# Minibinder swaps against a MalT-like TPR protein

The binder covered a largely helical surface of a MalT-like TPR region domain-containing protein from Burkholderiales, along with neighbouring loops. Every structure and outcome here came from computation, with no experimental confirmation.

Target sequence: MDVPNDLAIKIKEMCDEGDVLIKMGELQDAFNNFSEAFALVPEPKAYYEVTVSILAGLADVYFHAKSFAQGREVLSDAMHCVGGITSPFLHLRLGQCQLELGNEMHAADELARAYMGAGRKIFDREDPKYFEFLQTKLEKPVNGEW

Starting binder, 81 residues: MSLEELIDETYEKFKDKGDADEIVEYIREKLKKYFGVEVSEYDADYAKDYLEKLGRPLTKEIISDVVKFFYINYRKVKFKN

Modelled complex:
């Protein structure tokens, strides 16, 4: 379900700005920006596809702040919005949070789903430890290439 | 049968009653029978949990997301023992 067009544009701009703030290391400003965007979504928020984008941003703030339990909670919420279960990025961040929390079985499952959905390239800008961990849990592909 | 027909038939069968278990098992049966796609119990449980917690009325878009989820995860990796 889509929000009104002018609202969708505003929310997208706020999410893009939030992502820039994360890259700049301005995590509090990024958190405030995504939280404001979330407040703009009509209830029930889980019905709107834009909600996944906002929750992904909030989770990314938590991830970079090393607040992995909070990141896991937000990512679980995002998985239960329209479009959540098919997002490789949500699976990546959820797997990363799970690994940092010591939940290796759940981490392996979620990282594998990110890999299946987007390939190894989704790991290219991540700490190498996440893809290295996944490789310890998976059999090598039949063709020998990851 | 086409994937669009599968989605349409699933919607018509379950649009007025949204038992996640019944919906997912119907999709699994049809994917196996007509498309040769055997969805694991673990992926089925993941999709059941998704439908239960999403909590909104069933739509063709939601069914399509479940089918896409099953295709993404189907037979792409094997976990070590």
């Amino acid at each position: 379900m889509d929000v009104p067009n002018d609202l969708a544009i505003k929310i997208k701009e706020m999410c893009d700005e939030g992502d820039v703030l994360i890259k700049m290391g301005e995590l509090q400003d990024a958190f405030n920006n995504f939280s404001e965007a979330f407040a703009l979504v009509p209830e029930p928020k889980a019905y709107y596809e834009v909600t996944v984008s906002i929750l992904a941003g909030l989770a990314d703030v938590y991830f970079h702040a090393k607040s992995f339990a909070q990141g896991r909670e937000v990512l679980s919420d995002a998985m239960h919005c329209v479009g959540g279960i098919t997002s490789p990025f949500l699976h990546l961040r959820l797997g990363q949070c799970q690994l940092e929390l010591g939940n290796e079985m759940h981490a392996a499952d979620e990282l594998a789903r990110a890999y299946m959905g987007a390939g190894r390239k989704i790991f290219d800008r991540e700490d190498p430890k996440y893809f290295e961990f996944l490789q310890t849990k998976l059999e090598k592909p039949v063709n020998g290439e990851w | 049968m086409s994937l669009e027909e599968l989605i349409d038939e699933t919607y018509e069968k379950f649009k007025d009653k949204g038992d996640a278990d019944e919906i997912v098992e119907y999709i699994r049966e049809k994917l196996k029978k007509y498309f040769g796609v055997e969805v694991s119990e673990y992926d089925a449980d993941y999709a059941k949990d998704y439908l239960e917690k999403l909590g909104r009325p069933l739509t063709k878009e939601i069914i399509s997301d479940v089918v896409k989820f099953f295709y993404i995860n189907y037979r792409k990796v094997k976990f070590k023992n």

Helices 3 and 4 of the binder lay across the target's His80, Ile85 and Arg113, while its C-terminal tail ran alongside target residues 136–139. Each variant was built on the current lead, initially the starting design, and compared with it.

## 1. E52S

With E52S in place, predicted binding was about the same as for the current lead. Neither Glu nor Ser at this helix 3 position made steady contact with the target, which probably explains the tolerance. The swap was not kept.

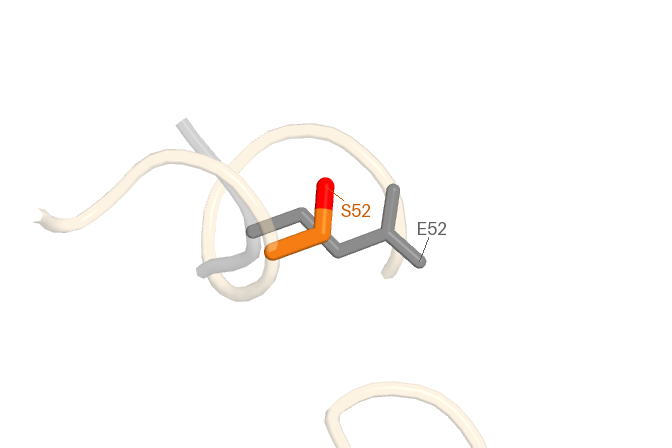
E52S, with the old side chain in gray and the new in orange; target residues, blue in these close-ups, are too distant to appear. Each close-up shows one of several predicted models, with close polar atoms joined by dashes; the text goes by what most predictions agree on, which may be fewer bonds.

## 2. F79L

F79L gave a predicted worse binder and was dropped. In the tail, Phe79 had rested against the target's Ala108, Ala112, Lys137 and Leu138. Leu held only Lys137 and Leu138, suggesting that losing reach toward the helix bearing the alanines was costly.

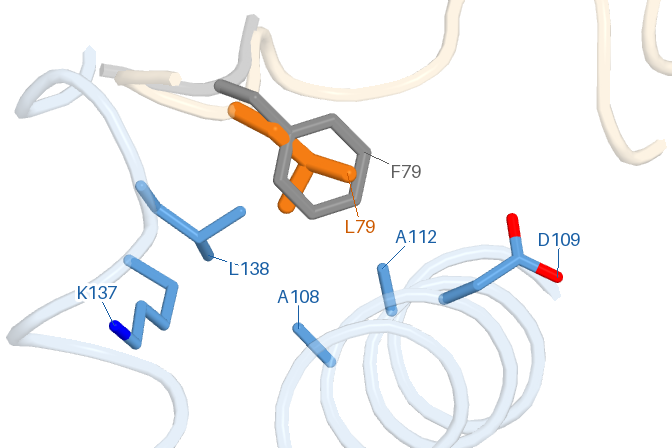
F79L with target residues Ala108, Ala112, Lys137 and Leu138.

## 3. F69K

For F69K, predicted binding fell sharply, and the swap was rejected. Phe69, on helix 4, had lain against the target's Ile85 and Arg113. Lys still touched Ile85 and hydrogen-bonded to its backbone and to target His91, but brought a positive charge near Arg113. Those bonds apparently could not make up for the lost ring and likely repulsion.

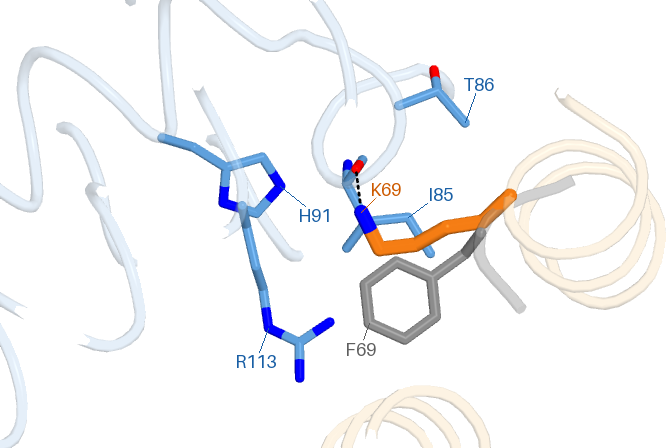
F69K with target residues Ile85, Thr86, His91 and Arg113.

## 4. R75Q and V77P

Modelled binding by the R75Q/V77P variant surpassed that of the current lead, and it became the new lead. In the tail, Arg75 had made no steady contact, and Gln only grazed the target's Met116. Val77 had touched target Tyr115, Met116 and Leu138, whereas Pro lay along Leu138, Glu139, Lys140 and Pro141. Proline restricts the backbone and may have settled the tail against that loop, though neither swap was tried alone.

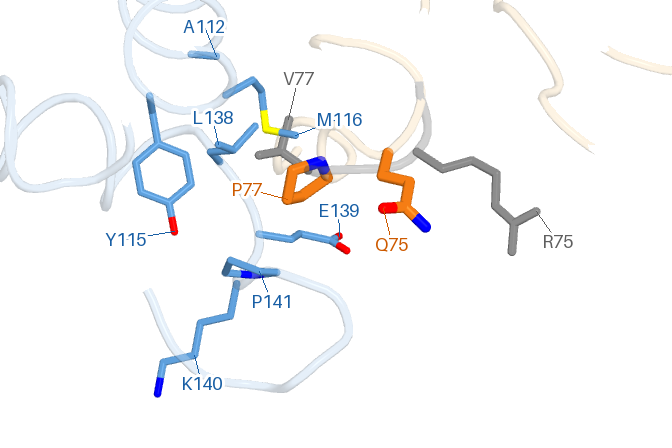
R75Q and V77P with target Met116 and residues Leu138 to Pro141.

## 5. Y42E and F79I

With Y42E and F79I in place, computed binding was little changed, and neither was kept. Tyr42, on helix 3, had hydrogen-bonded to the target's Asp109; Glu merely brushed Arg113. Ile79 gave up target Ala112 and Lys137, retained Ala108 and Leu138, and added Met105 and Asp109. Binder Lys76 also formed a salt bridge with Asp109, so gains may have offset losses.

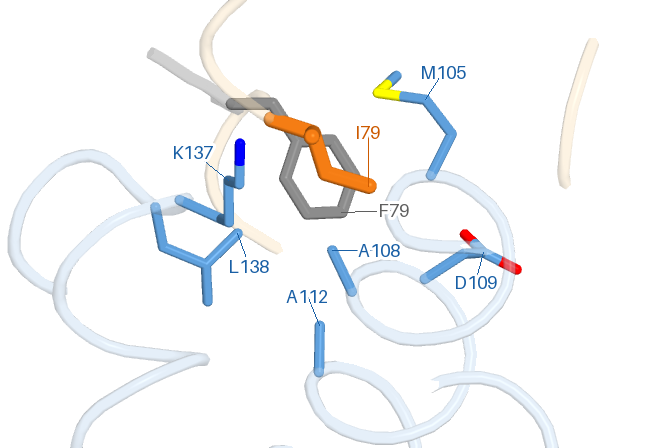
F79I with target residues Met105, Ala108, Asp109 and Leu138.

## 6. D43N

D43N was expected to bind less well and was discarded. Asp43, on helix 3, had formed a salt bridge with the target's Arg113. Asn, similar in size but neutral, offered only a hydrogen bond, which suggested that the charge itself mattered.

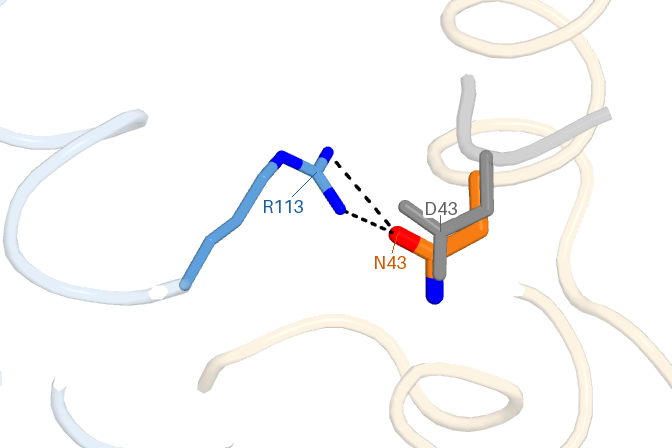
D43N with target Arg113.

## 7. F69G

The prediction for F69G was a steep drop in binding, so it went no further. The binder could not be placed reliably, leaving no new contacts to interpret. Gly removed the ring that had met the target's Ile85 and Arg113, and it also tends to destabilize helices; either could have contributed.

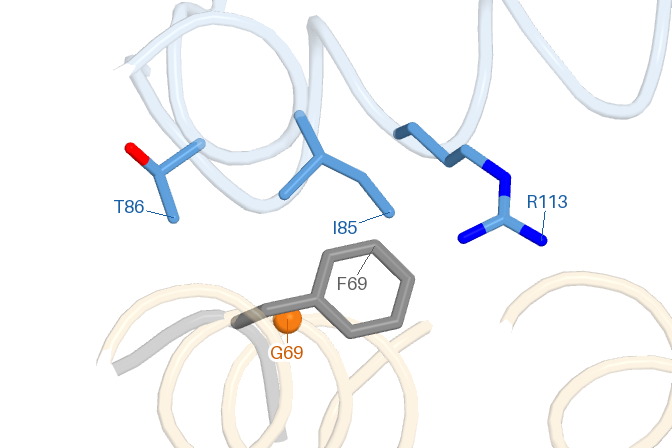
F69G with target residues Ile85, Thr86 and Arg113.

## 8. F79Q

Predicted binding by the F79Q variant resembled that of the current lead, which retained Phe. Gln lost the target's Ala112 and Lys137 but still met Ala108 and Leu138, and hydrogen-bonded to the Met105 backbone. The salt bridge from binder Lys76 to target Asp109 reappeared. A ring thus seemed dispensable: Phe, Ile and Gln all reached Ala108, while Leu had not.

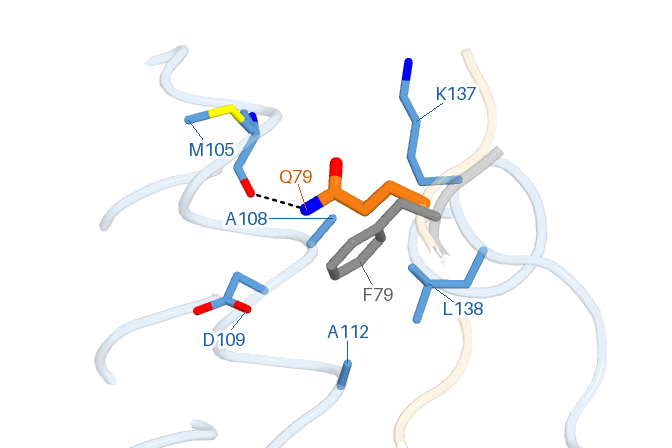
F79Q with target residues Met105, Ala108 and Leu138.

## 9. Y50I and K80L

With Y50I and K80L in place, predicted binding was far weaker, and both were dropped. On helix 3, Ile50 touched the target's His80 and Ile85, as Tyr had. In the tail, Leu80 preserved the backbone pairing with target Lys137 but lost Lys80's contact with Thr136 and hydrogen bond to the Gln135 backbone. Binder Tyr42 also let go of target Asp109. The smaller side chain at 50 or the lost polar tip at 80 could have been responsible.

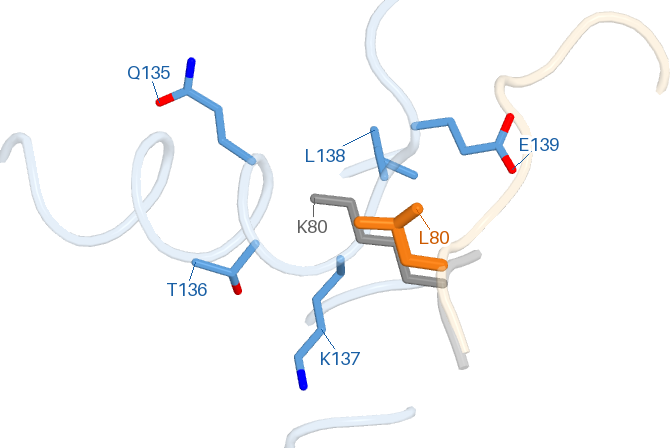
K80L with target residues Gln135 to Glu139.

## 10. K78M

K78M was predicted to be a neutral change and was not adopted. Lys and Met at this tail position made the same backbone-to-backbone hydrogen bond with the target's Glu139, an interaction that needs no particular side chain.

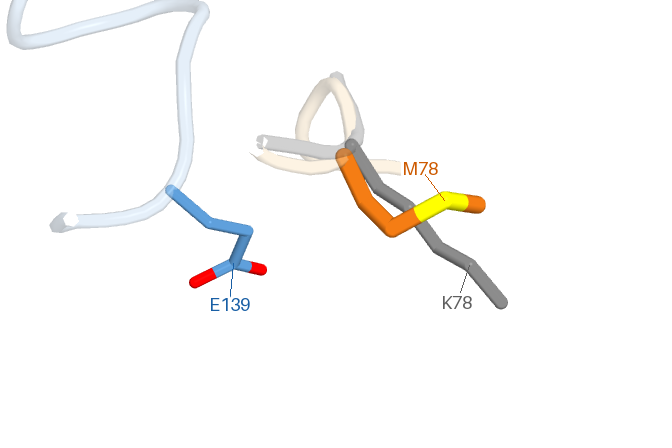
K78M with target Glu139.

## 11. G55N and Q75T

For G55N with Q75T, computed binding stayed level, and the lead was unchanged. Position 55, in the loop after helix 3, only skimmed the target's Tyr47 as Gly or Asn. Position 75 was equally marginal against target Met116 as Gln or Thr. Both apparently sat at the rim of the interface.

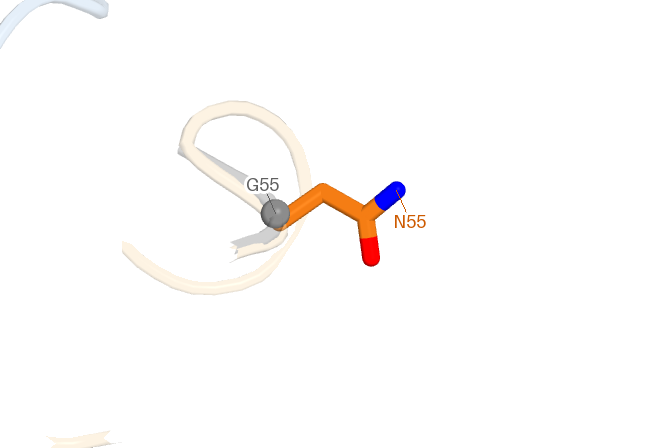
G55N, with no target residue near enough to draw.

## 12. D43N and F79L

Modelled binding by the D43N/F79L variant trailed far behind the current lead, and the pair was rejected. Asn43 again reduced the salt bridge with the target's Arg113 to a hydrogen bond, and Leu79 held only target Leu138. Each swap had been unfavorable alone, so their costs probably accumulated.

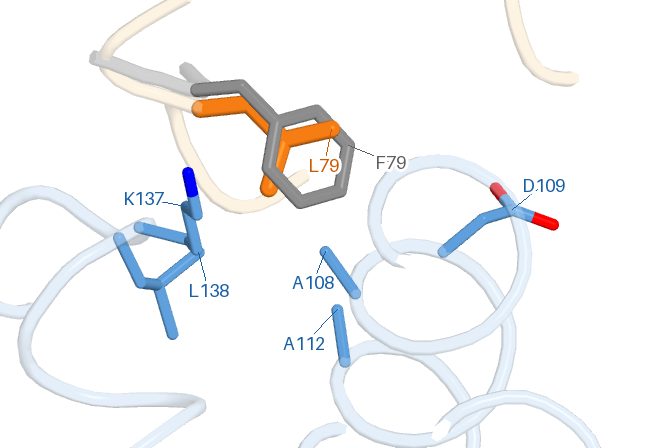
F79L with target residues Ala108, Ala112, Lys137 and Leu138.

## 13. I72L and K76Y

With I72L and K76Y in place, expected binding was much weaker, and neither was kept. Ile72, on helix 4, had sat against the target's Thr86 and Met116, which Leu scarcely reached. In the tail, Tyr76 removed Lys76's like charge near target Arg113 and hydrogen-bonded to Asp109, but lost Met116. Binder Pro77 also slipped off target residues 139–141. Looser helix contact or a displaced tail may explain the drop, but the swaps were not separated.

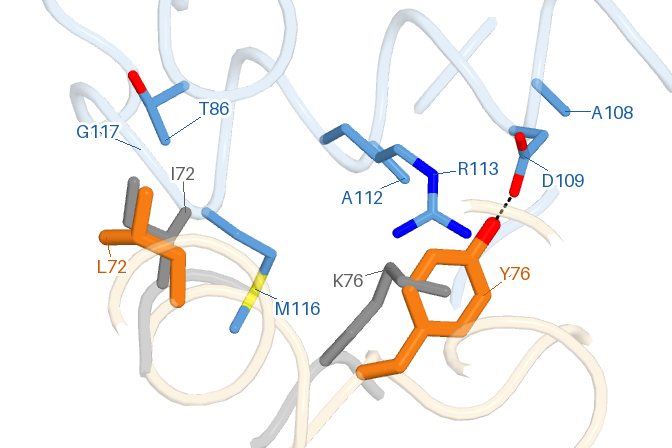
I72L and K76Y with target residues Thr86, Asp109, Arg113 and Met116.

## 14. P57L

P57L gave a predicted better binder and became the current lead. In the loop between helices 3 and 4, Pro57 had by now only a faint contact with the target's Tyr47. Leu nestled against that residue and hydrogen-bonded to it through its backbone, while binder Ile62 joined in. Unlike Pro, Leu has a backbone NH and a protruding hydrophobic side chain, and both may have helped enclose the tyrosine.

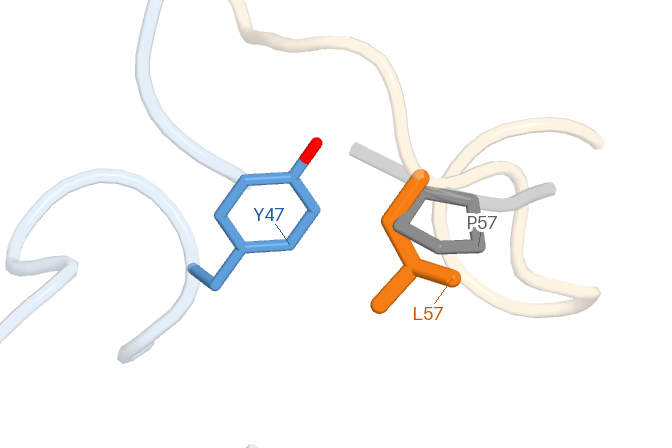
P57L with target Tyr47.

## 15. E61D

For E61D, predicted binding was flat, and Glu stayed. Glu61, on helix 4, had hydrogen-bonded to the target's Met1 backbone and touched Glu49 and Val82. The shorter Asp lost these contacts while remaining near the like-charged Glu49, so they seemed to contribute little.

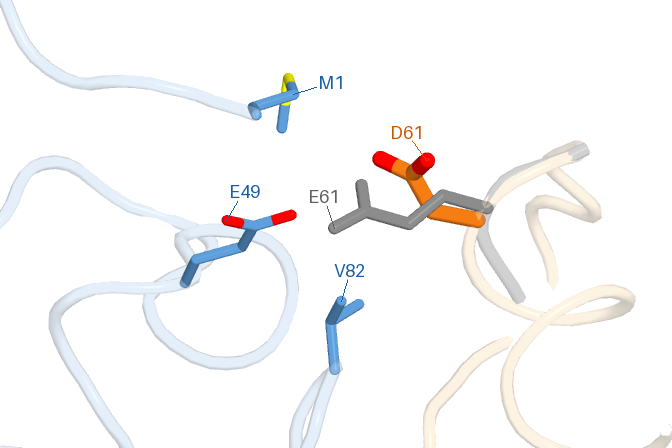
E61D with target residues Met1, Glu49 and Val82.

## 16. D43N and E61Q

Computed binding by the D43N/E61Q variant fell short of the current lead, and it was set aside. Gln61 removed the like charge near the target's Glu49 and kept only the Val82 contact. Asn43 once more forfeited the salt bridge to target Arg113. As D43N alone had also been unfavorable, it was the likelier cause, and E61Q did not rescue it.

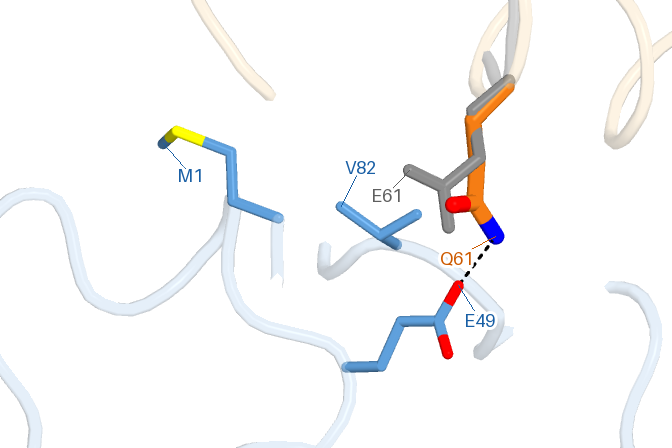
E61Q with target residues Met1, Glu49 and Val82.

## What the predictions favored

The best design came from variant 14 and carried P57L, R75Q and V77P. It was predicted to bind far better than the start, with a confidently modelled interface.

Final binder: MSLEELIDETYEKFKDKGDADEIVEYIREKLKKYFGVEVSEYDADYAKDYLEKLGRLLTKEIISDVVKFFYINYQKPKFKN

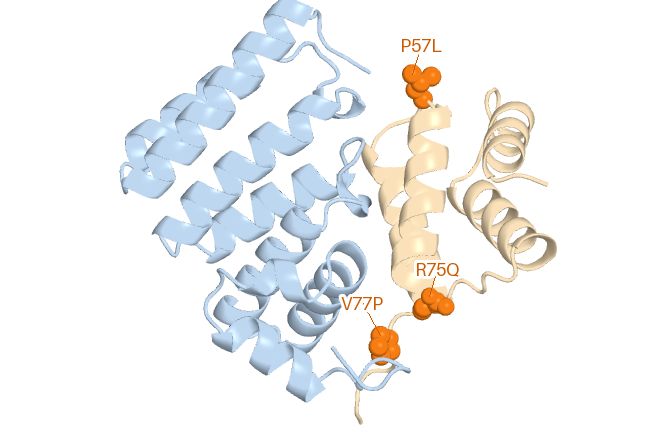
The final complex, with the target pale blue, the binder pale orange and side chains that differ from the start as orange spheres.

At the centre, the predictions favored a negative charge at binder position 43 to pair with the target's Arg113, and Phe at 69 against Ile85 and Arg113. Binder Tyr46 also lay against that patch but was never varied. At one end, Leu57 suited the target's Tyr47. At the other, the favored tail ran along target residues 135–141, with Pro77 (introduced with Gln75), backbone pairing from positions 78 and 80, and a side chain at 79 that reached Ala108 and Leu138.

Binder positions 52, 55, 61, 75 and 78 tolerated the alternatives seen in neutral variants. The predictions argued against Asn43, Lys or Gly at 69, Leu79, and the pairs Y50I/K80L and I72L/K76Y. New hydrogen bonds did not rescue variants that gave up the hydrophobic contacts of Phe69 or Ile72.